Fitting a nanobody to a secreted Actinokineospora protein

A tyrosine sits on one strand of this target, a secreted protein from Actinokineospora, offering a broad aromatic face to an approaching nanobody. Other aromatic rings, asparagines and aspartates complete the site. All structures and changes in binding here come from computation, not from measurement.

The target sequence, which may be a single domain of the protein: MAPASATTLVIPCTPDPANNRWSCTNRPNTEIIDDHVTVGHLQRSRNYFFCRQDGDGPLGTHWIYTRADNGNYGFARGNDVFETDGLPDC

The starting nanobody: QVQLVESGGGLVQAGGSLKVSCAASGRTIGILTMAWFRQAPGKEREFVSGINKNGITNYADSVKGRFTISRDNTKNTVSLQMDSLKPEDTAVYYCAATYINLVGPYLEDNMAYWGQGTQVTVSS

The two are predicted to dock like this:
Amino acid sequence: MAPASATTLVIPCTPDPANNRWSCTNRPNTEIIDDHVTVGHLQRSRNYFFCRQDGDGPLGTHWIYTRADNGNYGFARGNDVFETDGLPDC
Amino acid sequence: QVQLVESGGGLVQAGGSLKVSCAASGRTIGILTMAWFRQAPGKEREFVSGINKNGITNYADSVKGRFTISRDNTKNTVSLQMDSLKPEDTAVYYCAATYINLVGPYLEDNMAYWGQGTQVTVSS
């Protein structure tokens, strides 16, 4: 059997359906953005995420909706949150 | 950056009707799930009604058949028509919004933006 790739060493998103959220792995100190403004960060590397919003770009950029450590809601960049294909669209 | 402002609260007799409205600014409500919560004195805030981006509505059991949620994307407002009002409907009514396209339970912790509330008082 082929070994997992380096990117698949990440634990996949785990649903928490009672709370409408998923536990996913993110880069440490992930920046959380709302309306082009940084509204907070996720310092830990495992957090809850709510939904995925695809970007307008030709390369399929995407954003992951979450609540930052300070309680503000906003979006993480897709490259900062791993294995999010199973999240619902916002 | 979404601001929500409720209006239309007031005093009404039991059995009467009242419409509360929520004006949103900063974002079009077409990309948001909108909800009404209420809080009576001495009680926790509770879900009343919601409408998601796809127009799917949800109601608390205590208000089903009496309350109707609707939205107007051109006016950027969501409204709650309240009929057959009872004294137990007396509360501050809050408009709330989230980017989450909810199809199940509407949890307070899912709501990112809140209005300041409008008082509805139903007299005997």

Residues are numbered sequentially along each chain, not by an antibody scheme. The nanobody reaches the target mostly through its third binding loop, CDR3, with help from Arg27 in CDR1 and Lys53 in CDR2. Each variant is made from, and compared with, the working design, meaning the best one so far. Edits always refer to the nanobody.

1. Problem: What does I100V do to a CDR3 isoleucine that rests against the target's Phe50 and Tyr65? Solution: The variant ranks far lower, and the prediction cannot place it reliably on the target. Valine keeps the branched shape but is one carbon shorter, so that extra reach may matter for filling the space beside the rings.

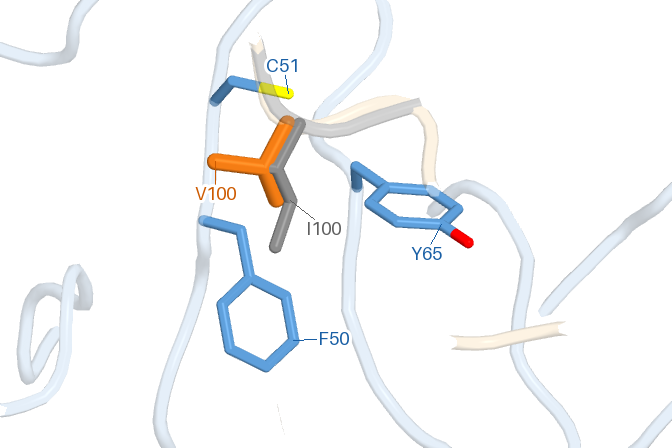
I100V beside the target's Phe50, Cys51 and Tyr65, with the old side chain gray, the new one orange and target residues blue, as in the other close-ups. These views use one predicted model apiece and draw its polar contacts as dashes; some don't hold up in repeat predictions, and the text doesn't count them.

2. Problem: Leu102, in CDR3, lies against the target's Asn20. How does L102I compare? Solution: It ranks lower. Isoleucine only grazes Asn20. The two side chains have the same atoms, but isoleucine branches closer to the backbone, which probably puts its bulk where it meets the asparagine less well.

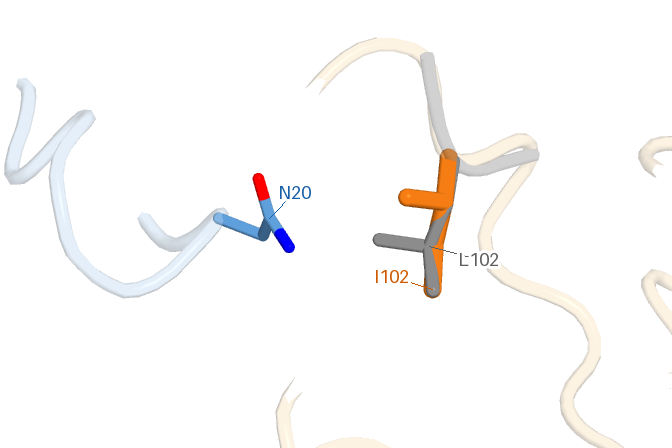
L102I next to the target's Asn20.

3. Problem: What happens with L107H, at a CDR3 leucine that leans on Asn19 in a target loop? Solution: The ranking drops a long way, and no dependable binding arrangement emerges. Histidine can form hydrogen bonds, which might seem useful beside an asparagine, but its flat, polar ring may fit poorly in the space leucine occupies.

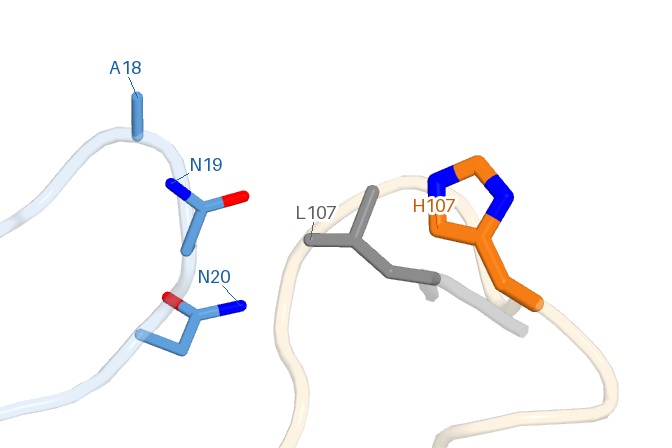
L107H with the target's Ala18, Asn19 and Asn20.

4. Problem: Asn110, in CDR3, hydrogen-bonds to the backbone of the target's Asn19 and to Asn20. What follows from N110Y? Solution: This variant ranks much lower. The tyrosine makes neither bond and merely brushes the target's Tyr73. The nanobody's Pro105 and Leu107 also lose their contacts with the asparagines, although Lys53 gains a bond to the backbone of the target's Asp89. The small amide likely secures this whole stretch of CDR3.

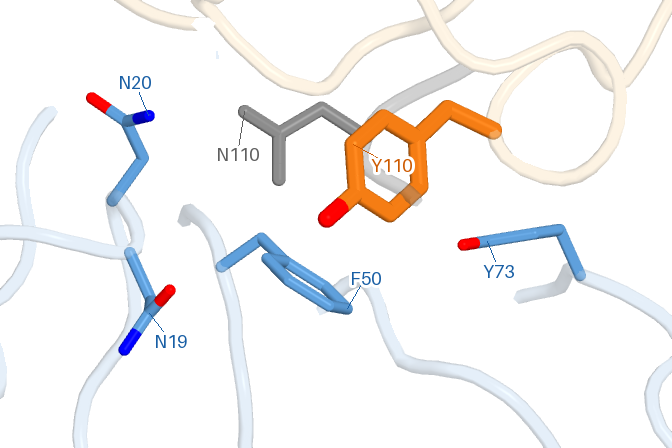
N110Y among the target's Asn19, Asn20, Phe50 and Tyr73.

5. Problem: Ala112, in CDR3, sits against the ring of the target's Tyr73. How does A112V fare? Solution: Far lower in the ranking, with its position on the target left uncertain. An alanine in contact with a ring implies a close approach, and valine's added methyl groups probably find no room there.

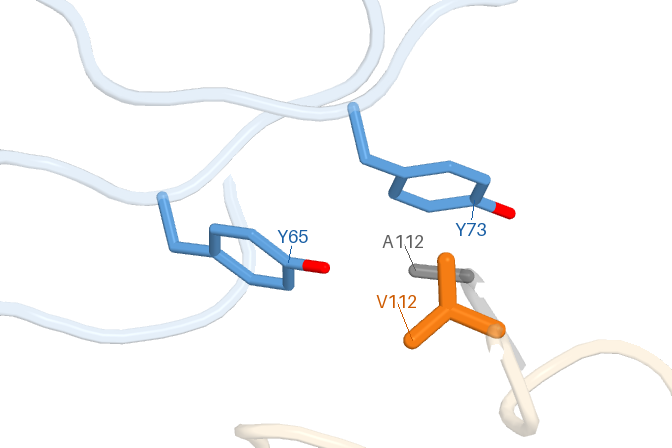
A112V near the target's Tyr65 and Tyr73.

6. Problem: What comes of Y99D, which replaces a CDR3 tyrosine lying against the target's Tyr65 and Phe75? Solution: The variant ranks well below the working design and yields no trustworthy model of the complex. Aspartate offers little nonpolar surface, and pressing its charge against aromatic rings would likely cost it the water that keeps it stable.

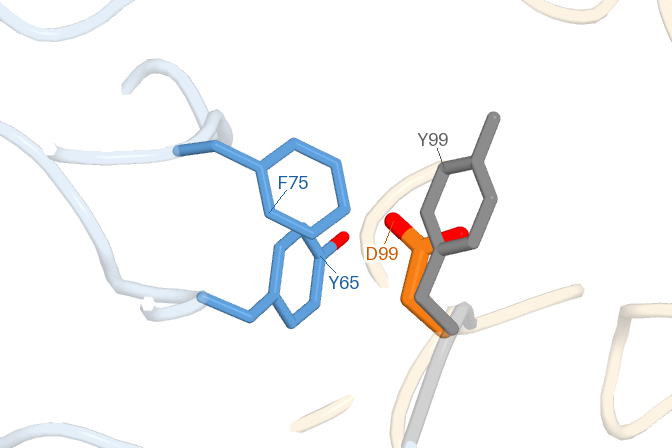
Y99D, laid onto the earlier design's pose, with the target's Tyr65 and Phe75.

7. Problem: Leu107 rests on the target's Asn19. What is the effect of L107I? Solution: It ranks far lower. Isoleucine still meets Asn19, and the nanobody's Asn101 picks up a contact with the target's Cys90, but the hydrogen bond from the Pro105 backbone to the target's Asn20 disappears. The altered shape may nudge the loop out of position even while the local contact survives.

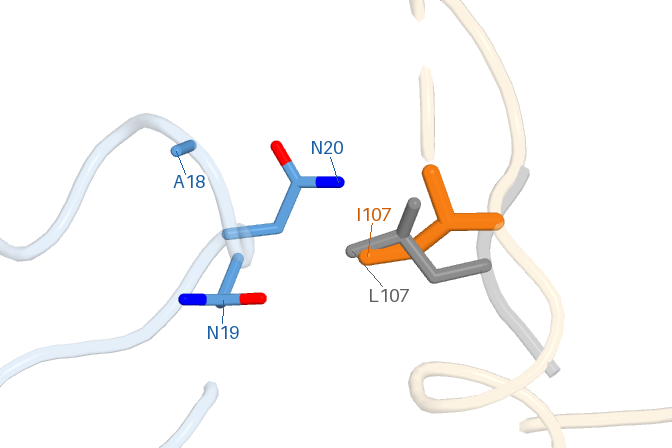
L107I with the target's Ala18, Asn19 and Asn20.

8. Problem: Thr98, near the start of CDR3, makes only glancing contact with the target's Tyr65. What does T98I change? Solution: The variant falls far down the ranking, and where it would sit is unclear. Isoleucine trades threonine's hydroxyl for a larger, nonpolar group. Threonine's slight contact does not explain so large a drop, so its role may lie in shaping the loop.

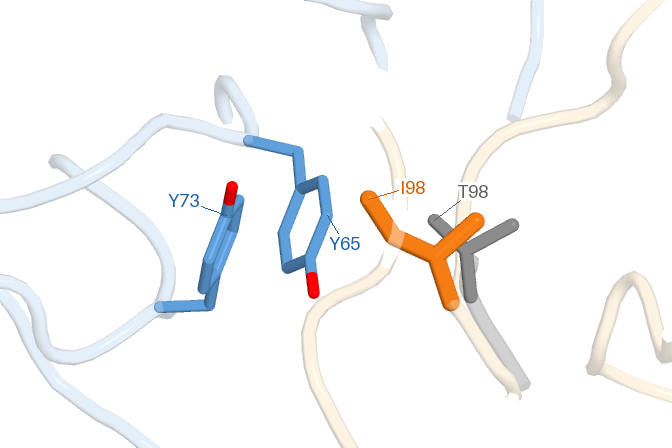
T98I near the target's Tyr65 and Tyr73.

9. Problem: The backbone of Pro105, in CDR3, hydrogen-bonds to the target's Asn20. Where does P105T land? Solution: About level with the working design, which stays as it is. Threonine makes the same backbone bond. Because that interaction needs no particular side chain, the loop can apparently do without proline's rigid ring here.

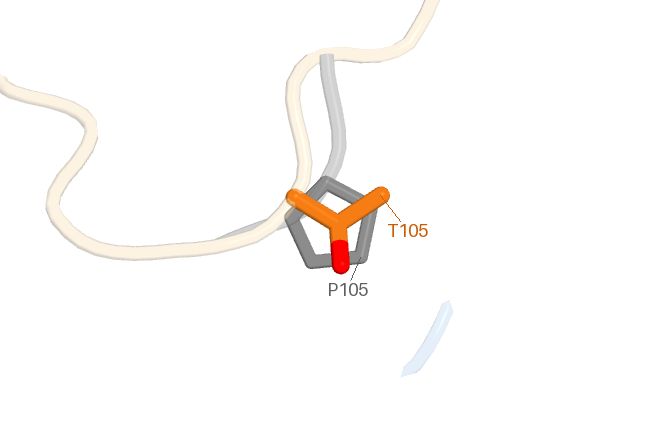
P105T, with no target residue close enough to be drawn.

10. Problem: What about T98L, at the threonine that skims the target's Tyr65? Solution: This too ranks far lower, without a reliable placement. Leucine and isoleucine branch differently yet fare alike, which points to what they share: more bulk and no hydroxyl. These variants cannot tell us which of the two matters.

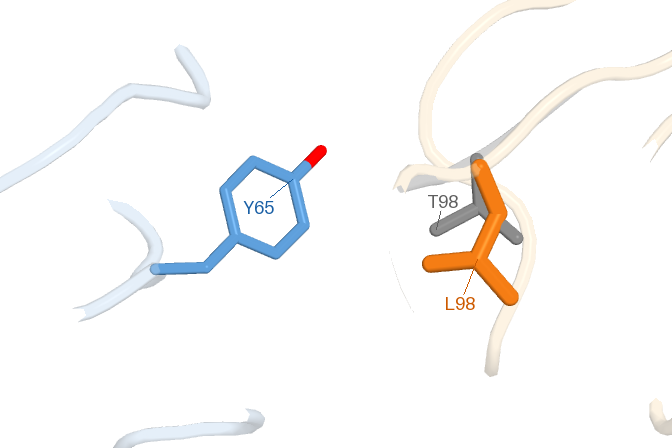
T98L beside the target's Tyr65.

11. Problem: How does L107V affect the position where leucine meets the target's Asn19? Solution: The ranking is essentially unchanged, and the working design keeps leucine. Valine lightly touches the target's Ala18, Asn19 and Asn20, and the Pro105 backbone bond remains. Valine branches as early as isoleucine does, so branching alone cannot explain variant 7. Being smaller, it may simply avoid disturbing the loop.

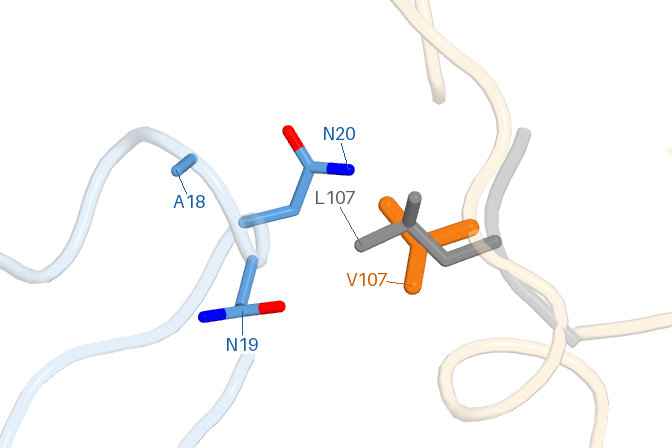
L107V with the target's Ala18, Asn19 and Asn20.

12. Problem: Tyr99 lies against the target's Tyr65 and Phe75. What does Y99V do? Solution: It ranks higher and becomes the working design. Valine keeps the contact with Tyr65 and touches the target's Cys90 in place of Phe75. Meanwhile the nanobody's Arg27 switches its salt bridge from the target's Asp35 to Asp34. A ring is evidently not required at position 99, and a compact side chain may let the nanobody settle differently, though the contacts give no clear cause for the gain.

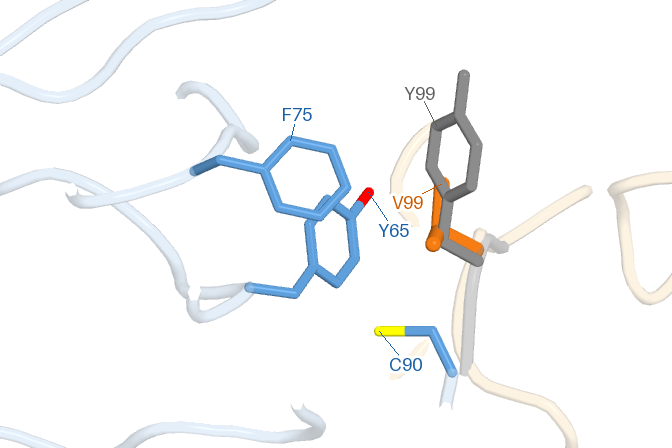
Y99V with the target's Tyr65, Phe75 and Cys90.

13. Problem: Val99 now touches the target's Tyr65 and Cys90. What is the result of V99R? Solution: The variant ranks higher, and the working design takes on arginine. Arg99 lies along the target's Tyr65 and Phe75 and hydrogen-bonds to Gln53, while the nanobody's Arg27 now pairs with both Asp34 and Asp35. Arginine plausibly suits this spot because its long stem and flat charged tip can lie against rings while reaching a polar partner.

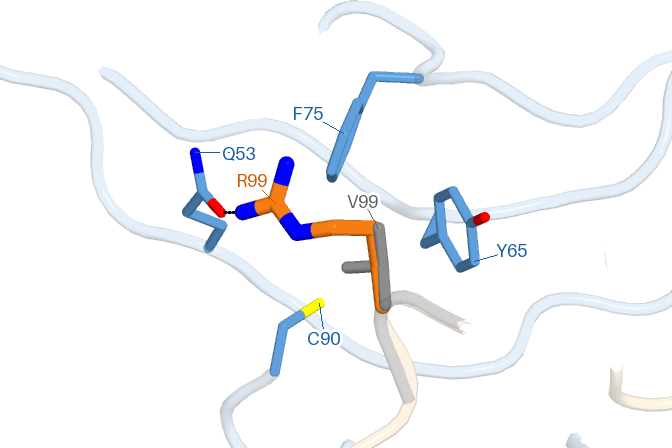
V99R with the target's Gln53, Tyr65, Phe75 and Cys90.

14. Problem: Arg27, in CDR1, forms salt bridges with the target's Asp34 and Asp35. How does R27E turn out? Solution: It ranks far lower, and the prediction finds no convincing way to dock it. Glutamate puts a negative charge where a positive one faced the aspartates, most likely turning attraction into repulsion.

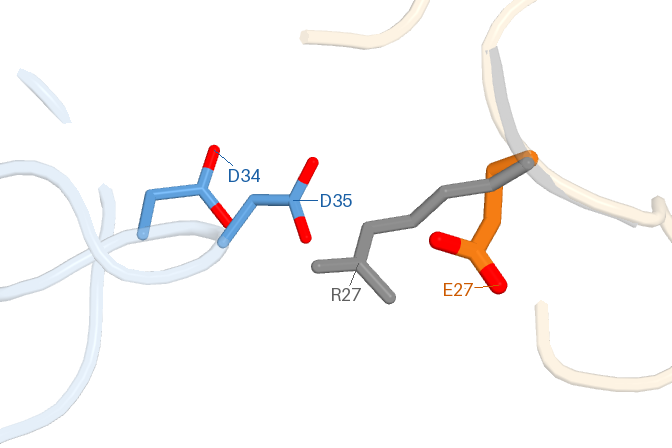
R27E, laid onto the earlier design's pose, with the target's Asp34 and Asp35.

15. Problem: With Arg99 next door, what does I100V do to the isoleucine that meets the target's Phe50 and Tyr65? Solution: Once again the variant ranks much lower. This time valine is modelled touching both rings, and the nanobody's Lys53 gains a close contact with the target's Cys90. The contacts alone do not explain the loss, but touching the rings is presumably not the same as filling the space beside them.

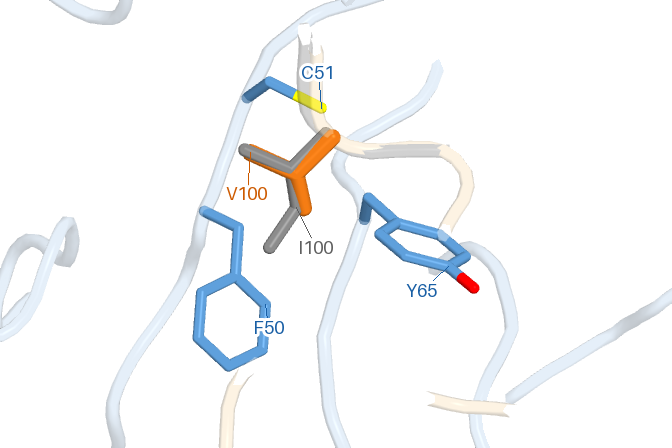
I100V with the target's Phe50, Cys51 and Tyr65.

16. Problem: Asp109, in CDR3, hydrogen-bonds through its backbone to the target's Tyr73. What happens with D109Q? Solution: A steep fall in the ranking. Glutamine keeps the backbone bond and adds a hydrogen bond to the target's Asn19, but the nanobody's Tyr113 loses its bond to the target's Asp34. Aspartate's short reach or negative charge may help position the end of CDR3.

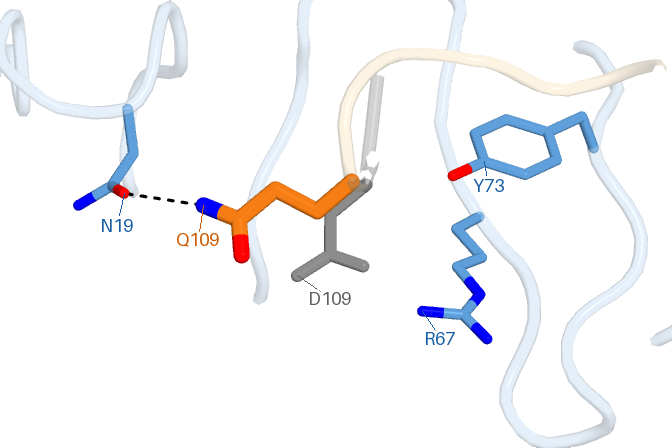
D109Q with the target's Asn19, Arg67 and Tyr73.

17. Problem: How does D109Y fare at that same aspartate, whose backbone bonds to the target's Tyr73? Solution: It also ranks far lower. The backbone bond persists, the new ring meets the target's Arg21 and Phe50, and the nanobody's Lys53 gains contact with Cys90. Yet Tyr113 again lets go of the target's Asp34. Both replacements are larger and uncharged, suggesting that aspartate's size or charge matters more than the added contacts.

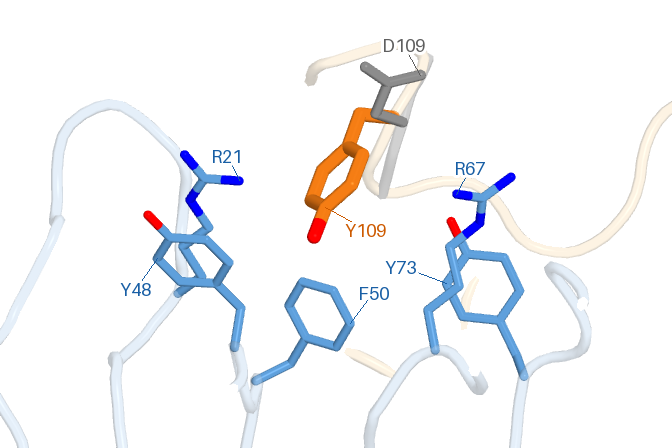
D109Y among the target's Arg21, Tyr48, Phe50, Arg67 and Tyr73.

18. Problem: Arg99 bonds to the target's Gln53 and lies against Tyr65 and Phe75. What does R99L do? Solution: The variant ranks far below the working design. Leucine retains both ring contacts but cannot bond to Gln53, so arginine's polar, charged tip probably contributes a good deal. That bond is not the whole story at this position, since valine outranks tyrosine without it.

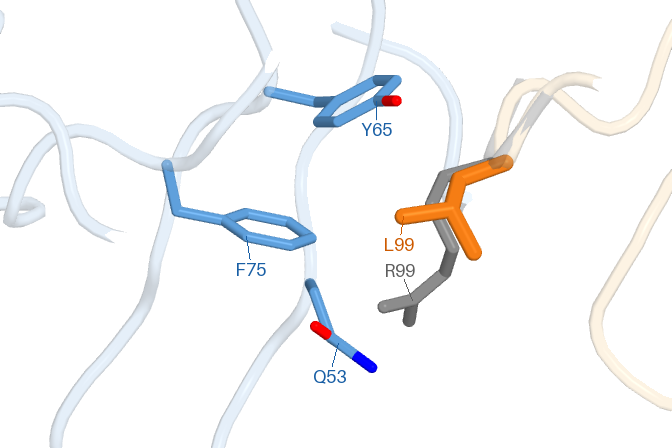
R99L with the target's Gln53, Tyr65 and Phe75.

19. Problem: What is the effect of I100M on the isoleucine set against the target's Phe50 and Tyr65? Solution: It ranks much lower. Methionine touches both rings and extends to the target's Asn20, and the nanobody's Arg27 gains close contact with Asp35. However, the hydrogen bonds from the nanobody's Pro105, Asp109 and Tyr113 all vanish. The longer side chain may lever CDR3 out of place. With valine ranking lower too, the fit here appears exacting.

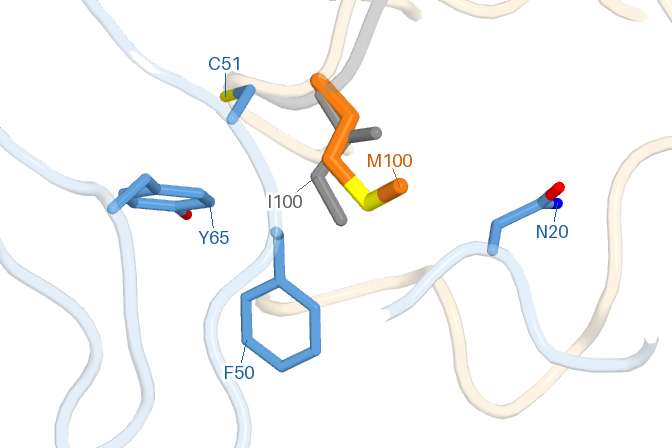
I100M with the target's Asn20, Phe50, Cys51 and Tyr65.

The best design overall is variant 13. It differs from the start only by Y99R, reached by way of valine, and ranks far higher, with a confidently predicted interface.

Its sequence: QVQLVESGGGLVQAGGSLKVSCAASGRTIGILTMAWFRQAPGKEREFVSGINKNGITNYADSVKGRFTISRDNTKNTVSLQMDSLKPEDTAVYYCAATRINLVGPYLEDNMAYWGQGTQVTVSS

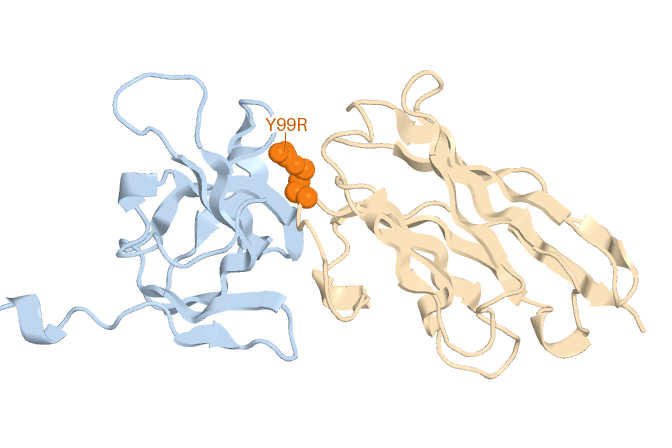
The final complex, with the target pale blue, the nanobody pale orange and the side chain that differs from the start shown as orange spheres.

So what does this target want from a binder? On its aromatic patch, the predictions favor arginine at nanobody position 99, lying along the target's Tyr65 and Phe75 and reaching Gln53, and isoleucine at 100, fitted against Phe50 and Tyr65. They also favor a small alanine at 112, facing the target's Tyr73, and threonine at 98.

Around the target's Asn19 and Asn20, they favor a hydrogen-bonding asparagine at 110, leucine at 102, and leucine or valine at 107. Position 105 works through its backbone and accepts proline or threonine. The target's Asp34 and Asp35 call for a positive side chain at 27. Aspartate is preferred at 109, where it accompanies the bond from the nanobody's Tyr113 to Asp34. Lys53 bonds to the backbone of the target's Cys90, but neither it nor Tyr113 is tested by an edit.

The predictions argue against negative charge at 27 or 99, leucine in place of Arg99, a shorter or longer side chain at 100, isoleucine at 102 or 107, histidine at 107, and extra bulk at 98, 109, 110 or 112. Above all, they favor keeping CDR3's hydrogen bonds intact: variants that gain a contact while losing one of those bonds consistently rank far lower.